Mutating a nanobody against a DUF695 domain-containing protein

The target is a DUF695 domain-containing protein from Planctomycetaceae.

Target sequence: MTEQPHEPEQEWLTATAMEDEYSVLFRLLPEIPQDISTADFPARVEIIWSYTSPNATGMPGPEDQQQMNQFEEQLVEIWLKTGLGHLTMLITGNQICEWQWYLRDAELALQVLNEALADAAPLPIEFHTEADPDWYAYSNFMEQVTA

Starting nanobody, numbered sequentially along the chain: QVQLVETGGGLVQPGGSLRLSCTASGFMVILYAMNWVRQAPGKGLEWLSGISAFGGSTYYADSVKGRFTISRDNAKNTLYLQMNSLQPDDTAVYFCAKAKRRGASGGFGLPDLDYWGQGTQVTVSS

This is the structural model for those sequences.
Amino acid sequence: MTEQPHEPEQEWLTATAMEDEYSVLFRLLPEIPQDISTADFPARVEIIWSYTSPNATGMPGPEDQQQMNQFEEQLVEIWLKTGLGHLTMLITGNQICEWQWYLRDAELALQVLNEALADAAPLPIEFHTEADPDWYAYSNFMEQVTA
Amino acid sequence: QVQLVETGGGLVQPGGSLRLSCTASGFMVILYAMNWVRQAPGKGLEWLSGISAFGGSTYYADSVKGRFTISRDNAKNTLYLQMNSLQPDDTAVYFCAKAKRRGASGGFGLPDLDYWGQGTQVTVSS
Repeated sequence: MTEQPHEPEQEWLTATAMEDEYSVLFRLLPEIPQDISTADFPARVEIIWSYTSPNATGMPGPEDQQQMNQFEEQLVEIWLKTGLGHLTMLITGNQICEWQWYLRDAELALQVLNEALADAAPLPIEFHTEADPDWYAYSNFMEQVTA
Repeated sequence: QVQLVETGGGLVQPGGSLRLSCTASGFMVILYAMNWVRQAPGKGLEWLSGISAFGGSTYYADSVKGRFTISRDNAKNTLYLQMNSLQPDDTAVYFCAKAKRRGASGGFGLPDLDYWGQGTQVTVSS
């Protein structure tokens, strides 16, 4: 039984960079899972969460971090565990947090998310989608950070 | 330190082509929307084209659509602008510019640009 549906953080690579005076933290899927075809997940979706840092670090405060963690767990439940998608990158710093997912079908996956959020208070998120059936955005970035 | 250096400008005949390059240091171009902007003599800044962070989505001002092509080589940390069918009113200093990650217009347009190169002169003249 290979039912390891929510271990994205156990195998994640971390990296840091600077954006002006702010640290930017990356959490990265270290490699493409061997049991998938990237062509089956051709829709790259960026989810951008805007927060206001309570101090000079540019990192989220405890309340924002808790809300962002809860949101990520919800995405894992509705997208990863259902086979709709894979999380590849999480980028946090300088007032924004960004999740990058590769999804089977962006329209369906966003509809599922909208239904899951229907009764919740509005979240400070934006969505951007584009086709990337080869996962080129992910692979190019990983080549630069692992080189 | 963030630096952007444009090269590839010069004198070209009407109808000709040029390819501009913009080499970045101090940041990774893949993380940001990258843009080309020009300033003709005695005129204001005109946004021309942008390419999205991480991906290959590209955008163009109507004045250059179909003639100019933006591209990016993330491994070389370099942005390009291929300019075809050049006309005398394309004469300008051409700048590459980096957007902020949280720009109001998604990183495409003058208000979102936080770092600029020194520019390269393009002159279209017989």

Every structure and every effect on binding described here is a computed prediction, not a measurement.

1. The first round makes V29I, F54Y and S57D in the nanobody. V29 has no steady contact, F54 rests on target M89, I91, Q100 and F141, and S57 hydrogen-bonds to target E130. The modelled interface holds level, and the starting sequence remains the working design. In a shifted pose, Y54 hydrogen-bonds to target E98 and Q100, while D57 sits near the like-charged E130. Repulsion may cancel the benefit of the new bonds.

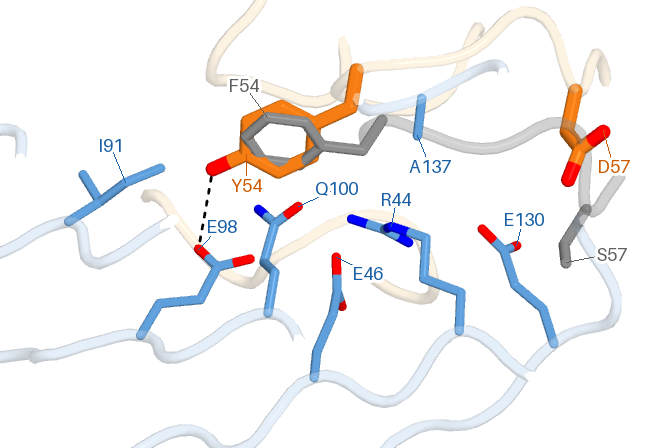
F54Y and S57D near target I91, E98, Q100 and E130, with old side chains gray, new ones orange and target residues blue. Only one of the repeated predictions is pictured each time, with dashes for its possible hydrogen bonds; the discussion ignores those that don't recur across predictions.

2. M28E, S57N and R101T come next. M28 lies against target F141 and Q144, and S57 bonds to target E130. R101 forms a salt bridge with target E19, touches I96 and bonds to the G93 backbone. The mutations are predicted to destabilize the complex and are dropped. The pose shifts, with N57 keeping the E130 bond, E28 trading packing for a bond to Q144, and T101 retaining only I96. The lost salt bridge and nonpolar packing are plausible causes.

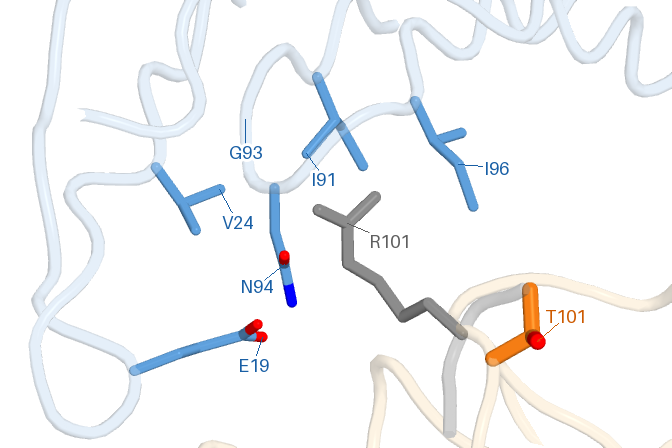
R101T beside target E19, G93 and I96.

3. R102N replaces an arginine that leans on target I96, and Y115F removes a hydroxyl from a residue bonded to target D20. Predicted stability is about the same, and neither is kept. N102 bonds to target S50, and F115 loses contact. New backbone bonds from nanobody Q1 and G26 to D20 may compensate.

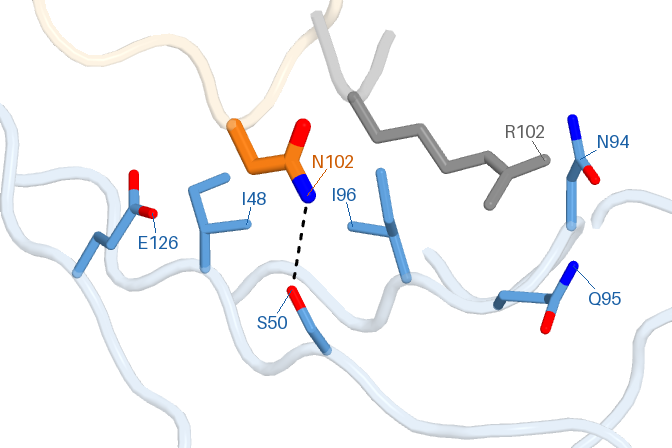
R102N near target S50 and I96.

4. This round combines F54Y, A104S and S105G. F54 occupies the patch around target I91 and F141, while A104 and S105 have no steady partners. The modelled interface improves, and this becomes the working design. The pose shifts, and Y54 bonds to target E98 and Q100. S104 lies against target H128 and bonds to R44 and E46, reaching E46 through its backbone as well. This network probably anchors CDR3, although no single mutation can be credited.

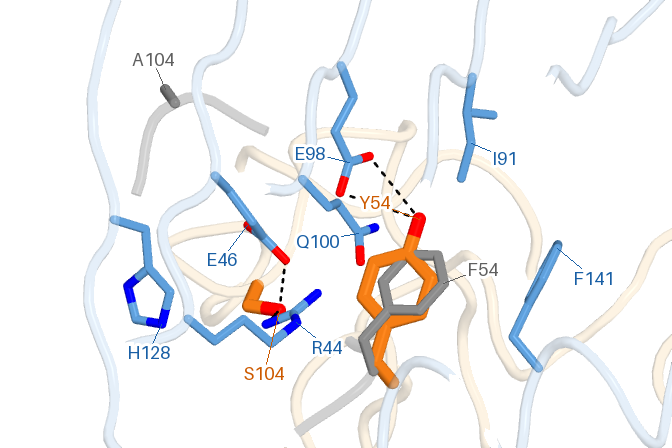
F54Y and A104S among target R44, E46, E98, Q100 and H128.

5. Y32F alters a tyrosine that touches and hydrogen-bonds to target E19, and G55L adds a side chain where there is no steady contact. The pair is predicted to stabilize the complex and is carried forward. F32 still touches E19, and L55 settles against target E130, D132, Y136 and A137. Covering this surface plausibly outweighs the loss of the E19 hydrogen bond and of the contacts between nanobody Y54 and target I91 and E98.

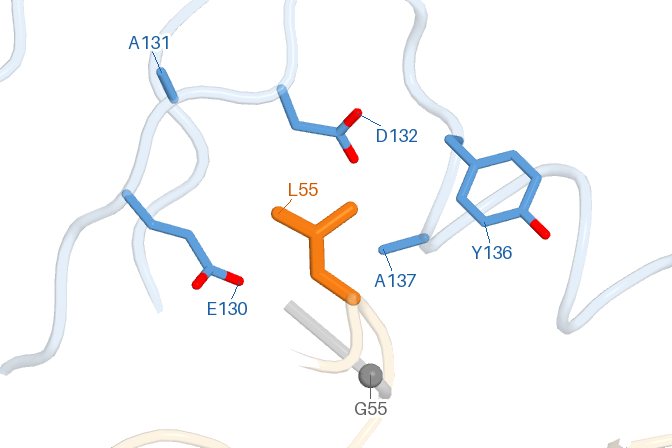
G55L beside target E130, D132, Y136 and A137.

6. L31P and F32Y change neighbours in CDR1, where L31 meets target F26 and F141 and F32 meets target E19. The modelled interface deteriorates sharply, and both are discarded. The variant cannot be placed reliably, so its contacts are unknown. Earlier designs accommodate Y32, which points to proline, a residue that constrains the backbone and lacks leucine's reach.

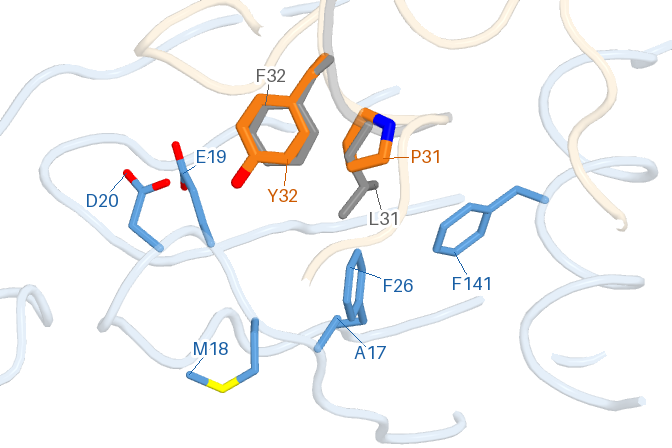
L31P and F32Y, laid onto the earlier design's pose, near target E19, F26 and F141.

7. The next mutations are F27I and Y54K. F27 grazes target M18, while Y54 now touches target R44 and M89 and bonds to Q100. The modelled interface is neither better nor worse, so the working design stands. I27 reaches target E19, and K54 forms salt bridges with target E46 and E98. Charge pairing can apparently stand in for the ring's contacts.

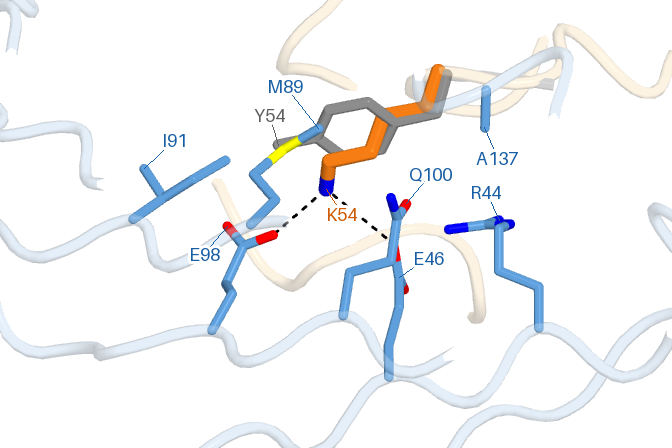
Y54K among target R44, E46, E98 and Q100.

8. I30W, G103N and S104Q are tried together. I30 rests on target N140 and F141, G103 skims target E46, I48 and E98, and S104 bonds to target R44 and E46. The set is predicted to destabilize the complex strongly and is rejected. W30 touches target F141 and Q144, but neither N103 nor Q104 holds a contact. The larger CDR3 residues probably fit poorly, though tryptophan may also contribute.

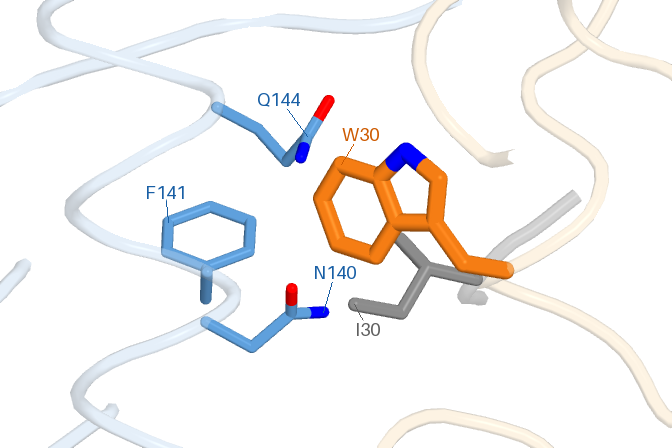
I30W beside target N140, F141 and Q144.

9. L55K changes the leucine covering target E130, D132, Y136 and A137, and S104N changes the serine bonded to target R44 and E46. A large deterioration of the modelled interface follows, and neither is retained. K55 touches A137 and bonds to the target A131 backbone, but forms no salt bridge with the nearby acids. N104 disengages. Weakening two anchors at once is the likely explanation.

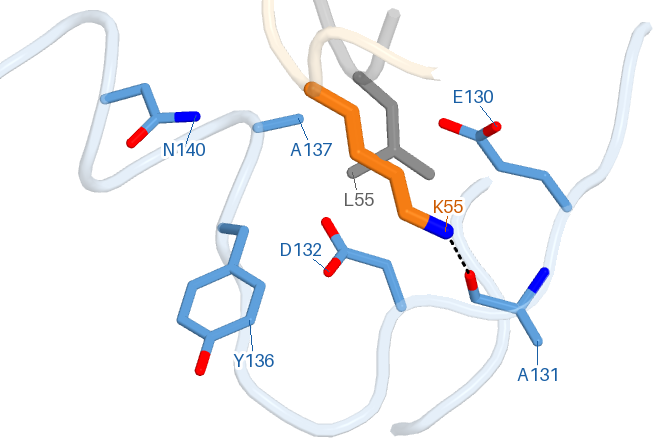
L55K near target E130, A131, D132 and A137.

10. This round pairs L31W with K98E. L31 contacts target F26 and F141, whereas nanobody K98 has no steady target partner. The modelled interface deteriorates severely, leaving the working design in place. No dependable pose emerges to explain why. Tryptophan may be too bulky, or the charge reversal may disturb CDR3 near an acidic target surface.

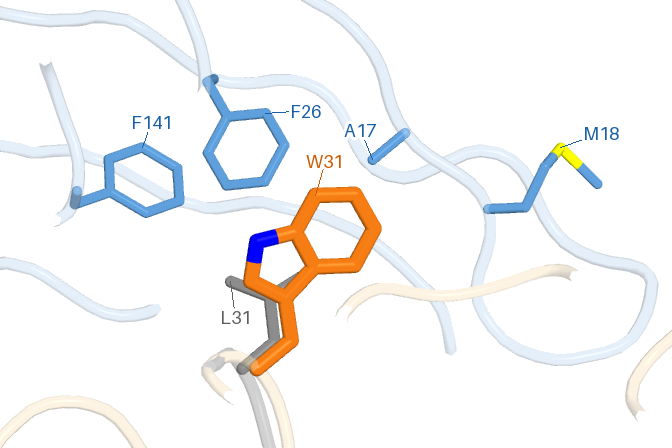
L31W, laid onto the earlier design's pose, near target F26 and F141.

11. V29I and L31M alter a valine without steady contact and the leucine against target F26 and F141. Together they are predicted to stabilize the complex, and both join the working design. I29 still has no partner, and M31 touches the same rings, so the contacts do not explain the gain. Flexible methionine may fit more closely, or isoleucine may support the loop.

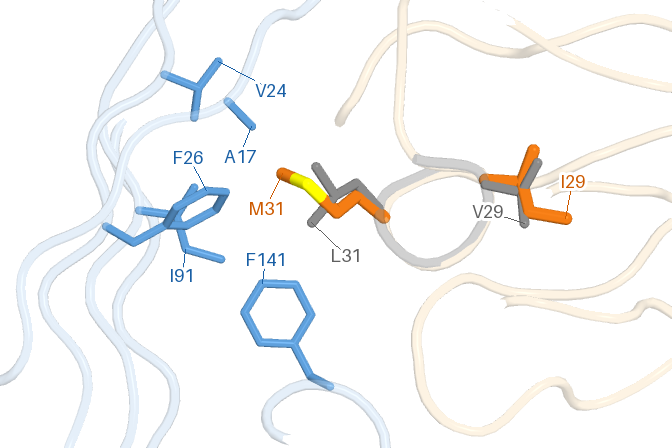
L31M and V29I, with target V24, F26, I91 and F141.

12. R101I and G103N both fall in CDR3. R101 engages target E19, G93 and I96, and G103 brushes target E46, I48 and E98. The predicted destabilization is large, and the pair is dropped. The pose shifts, neither new residue holds a contact, and nanobody L55 leaves target A137. Isoleucine cannot supply arginine's polar bonds, and asparagine may crowd the loop, as suspected in round 8.

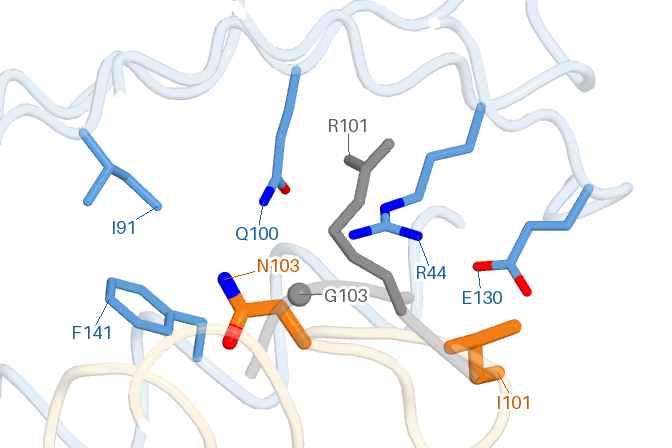
R101I and G103N, with the old binder laid onto the new pose and target R44, I91, Q100, E130 and F141 drawn.

13. F27Y modifies a ring at the edge of target M18, and S104R replaces the serine bonded to target R44 and E46. The modelled interface deteriorates, so neither is kept. Y27 only grazes target M18 and E19, and R104 finds no steady partner. Like glutamine and asparagine, arginine seems too large to reproduce serine's close hydrogen bonds.

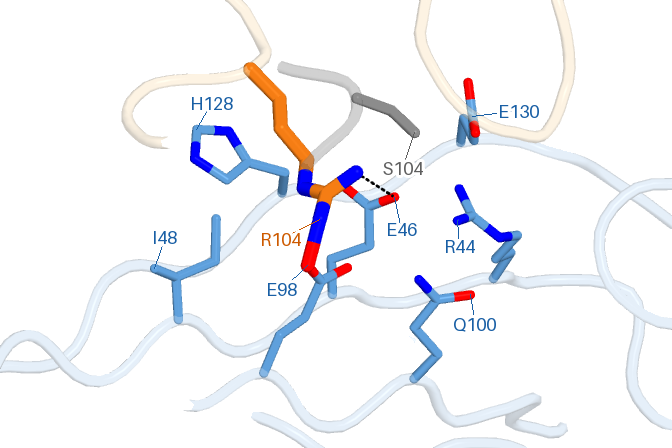
S104R near target R44, E46 and H128.

14. F32Y returns a hydroxyl to the ring against target E19, and P111E changes a residue with no steady contact. Predicted stability hardly moves, and the working design is unchanged. Y32 regains its bond to E19, while E111 makes no lasting contact. The nanobody also loses contacts with target D20 and a backbone bond to Q144, which may offset the gain.

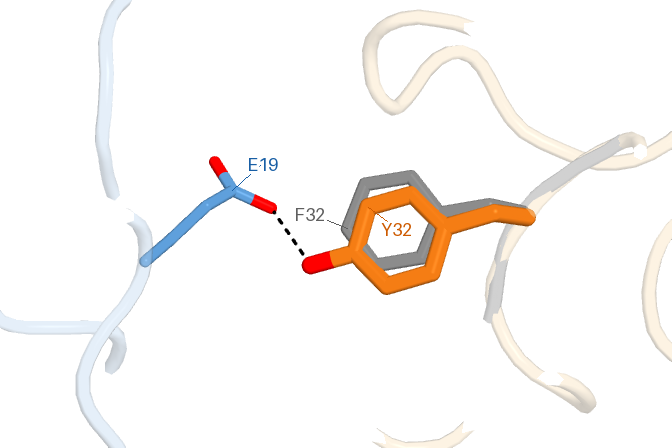
F32Y beside target E19.

15. I30L and G105M follow. I30 lies on target N140 and F141, and G105 lightly touches target E46 and H128. The modelled interface stays level, and neither is adopted. L30 contacts target F141 and Q144, while M105 spreads over target I48, E126, F127 and H128. The added contact brings no evident benefit, perhaps because ordering a flexible side chain has a cost.

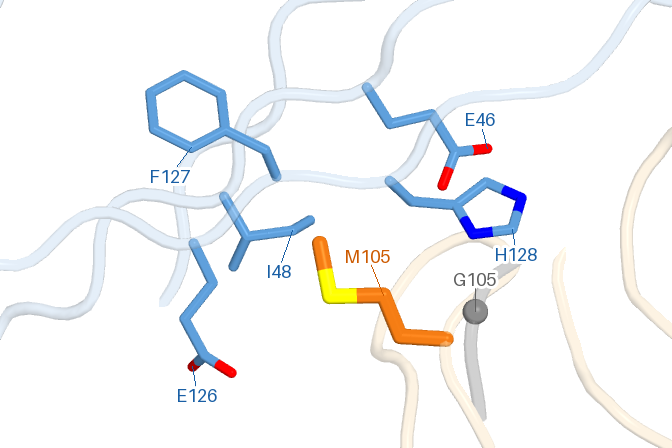
G105M against target I48, E126, F127 and H128.

16. I30T replaces the isoleucine on target N140 and F141, and G103Y replaces the glycine beside target E46, I48 and E98. They are predicted to destabilize the complex greatly and are discarded. With no trustworthy pose, the cause is uncertain. Tyrosine may not fit where glycine does, and threonine offers F141 less nonpolar surface.

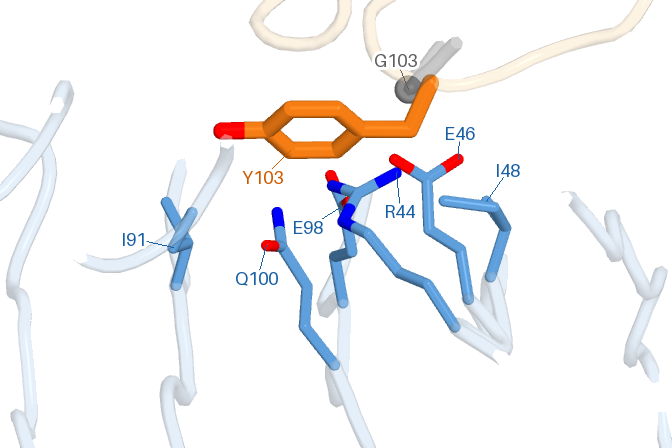
G103Y, laid onto the earlier design's pose, near target E46, I48 and E98.

17. In this round R101K accompanies Y115R. R101 engages target E19, G93 and I96, and Y115 bonds to target D20. There is little change in predicted stability, and the working design is retained. K101 merely brushes target S50, but R115 forms a salt bridge with D20, and nanobody R102 takes over the one with E19. These replacements probably cushion the loss of R101.

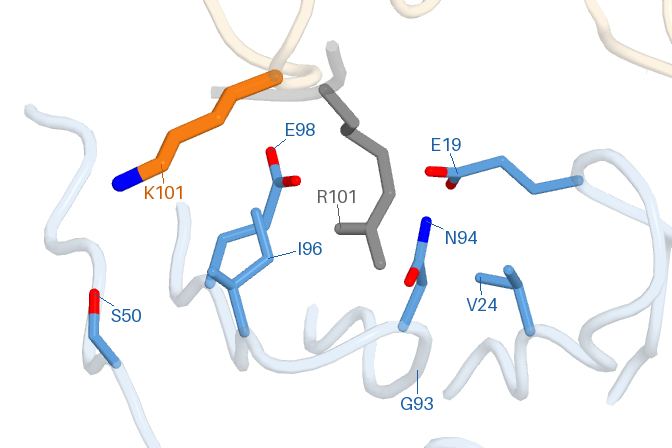
R101K among target E19, S50, G93 and I96.

18. F32Y is paired with G105S. F32 rests on target E19, and G105 skims target E46 and H128. The modelled interface comes out about even, so neither is carried forward. Y32 bonds to E19, and S105 touches H128. Nanobody R101 moves its salt bridge from E19 to target E126, suggesting an exchange of interactions with little net effect.

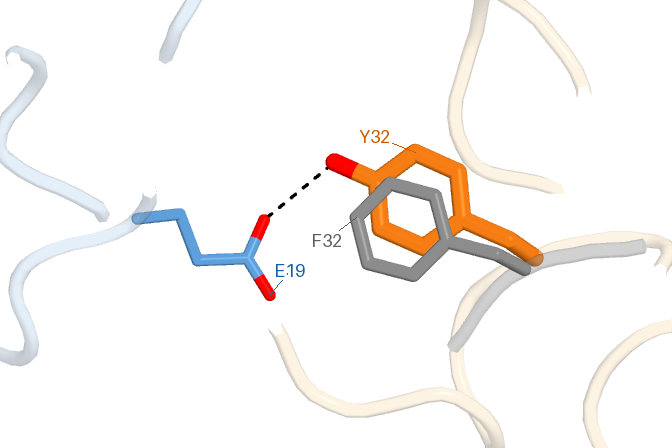
F32Y next to target E19.

The best design overall is that of round 11, carrying V29I, L31M, Y32F, F54Y, G55L, A104S and S105G. Its modelled interface is much improved over the start and is predicted with confidence.

Final sequence: QVQLVETGGGLVQPGGSLRLSCTASGFMIIMFAMNWVRQAPGKGLEWLSGISAYLGSTYYADSVKGRFTISRDNAKNTLYLQMNSLQPDDTAVYFCAKAKRRGSGGGFGLPDLDYWGQGTQVTVSS

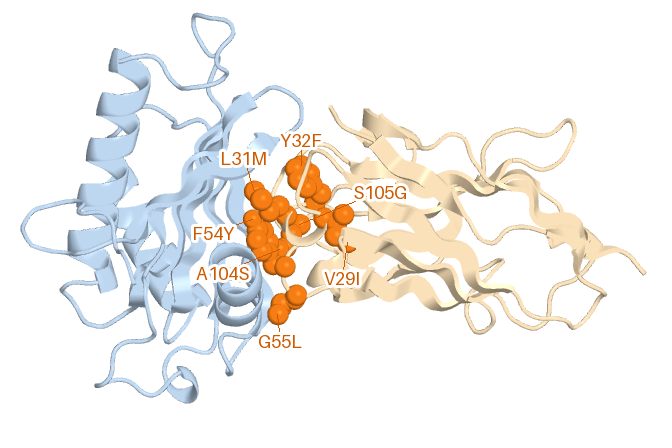
The whole final complex, with the target pale blue, the nanobody pale orange and the side chains that differ from the start as orange spheres.

The predictions favor a binder that combines moderately sized nonpolar side chains with closely fitted polar ones. In CDR1, isoleucine or leucine at 30 meets target F141, methionine at 31 meets F26 and F141, and phenylalanine or tyrosine at 32 rests on E19. In CDR2, leucine at 55 covers the surface around target Y136 and A137, while position 54 accepts an aromatic ring or a lysine that reaches target E46 and E98. In CDR3, the favored residues are glycine at 103, serine at 104 to bond with target R44 and E46, and an arginine near target E19, usually at 101.

The models disfavor proline or tryptophan at 31, tryptophan or threonine at 30, lysine at 55, threonine or isoleucine at 101, asparagine or tyrosine at 103, and larger replacements for serine at 104. Each was tried alongside other mutations, so its individual cost remains an inference.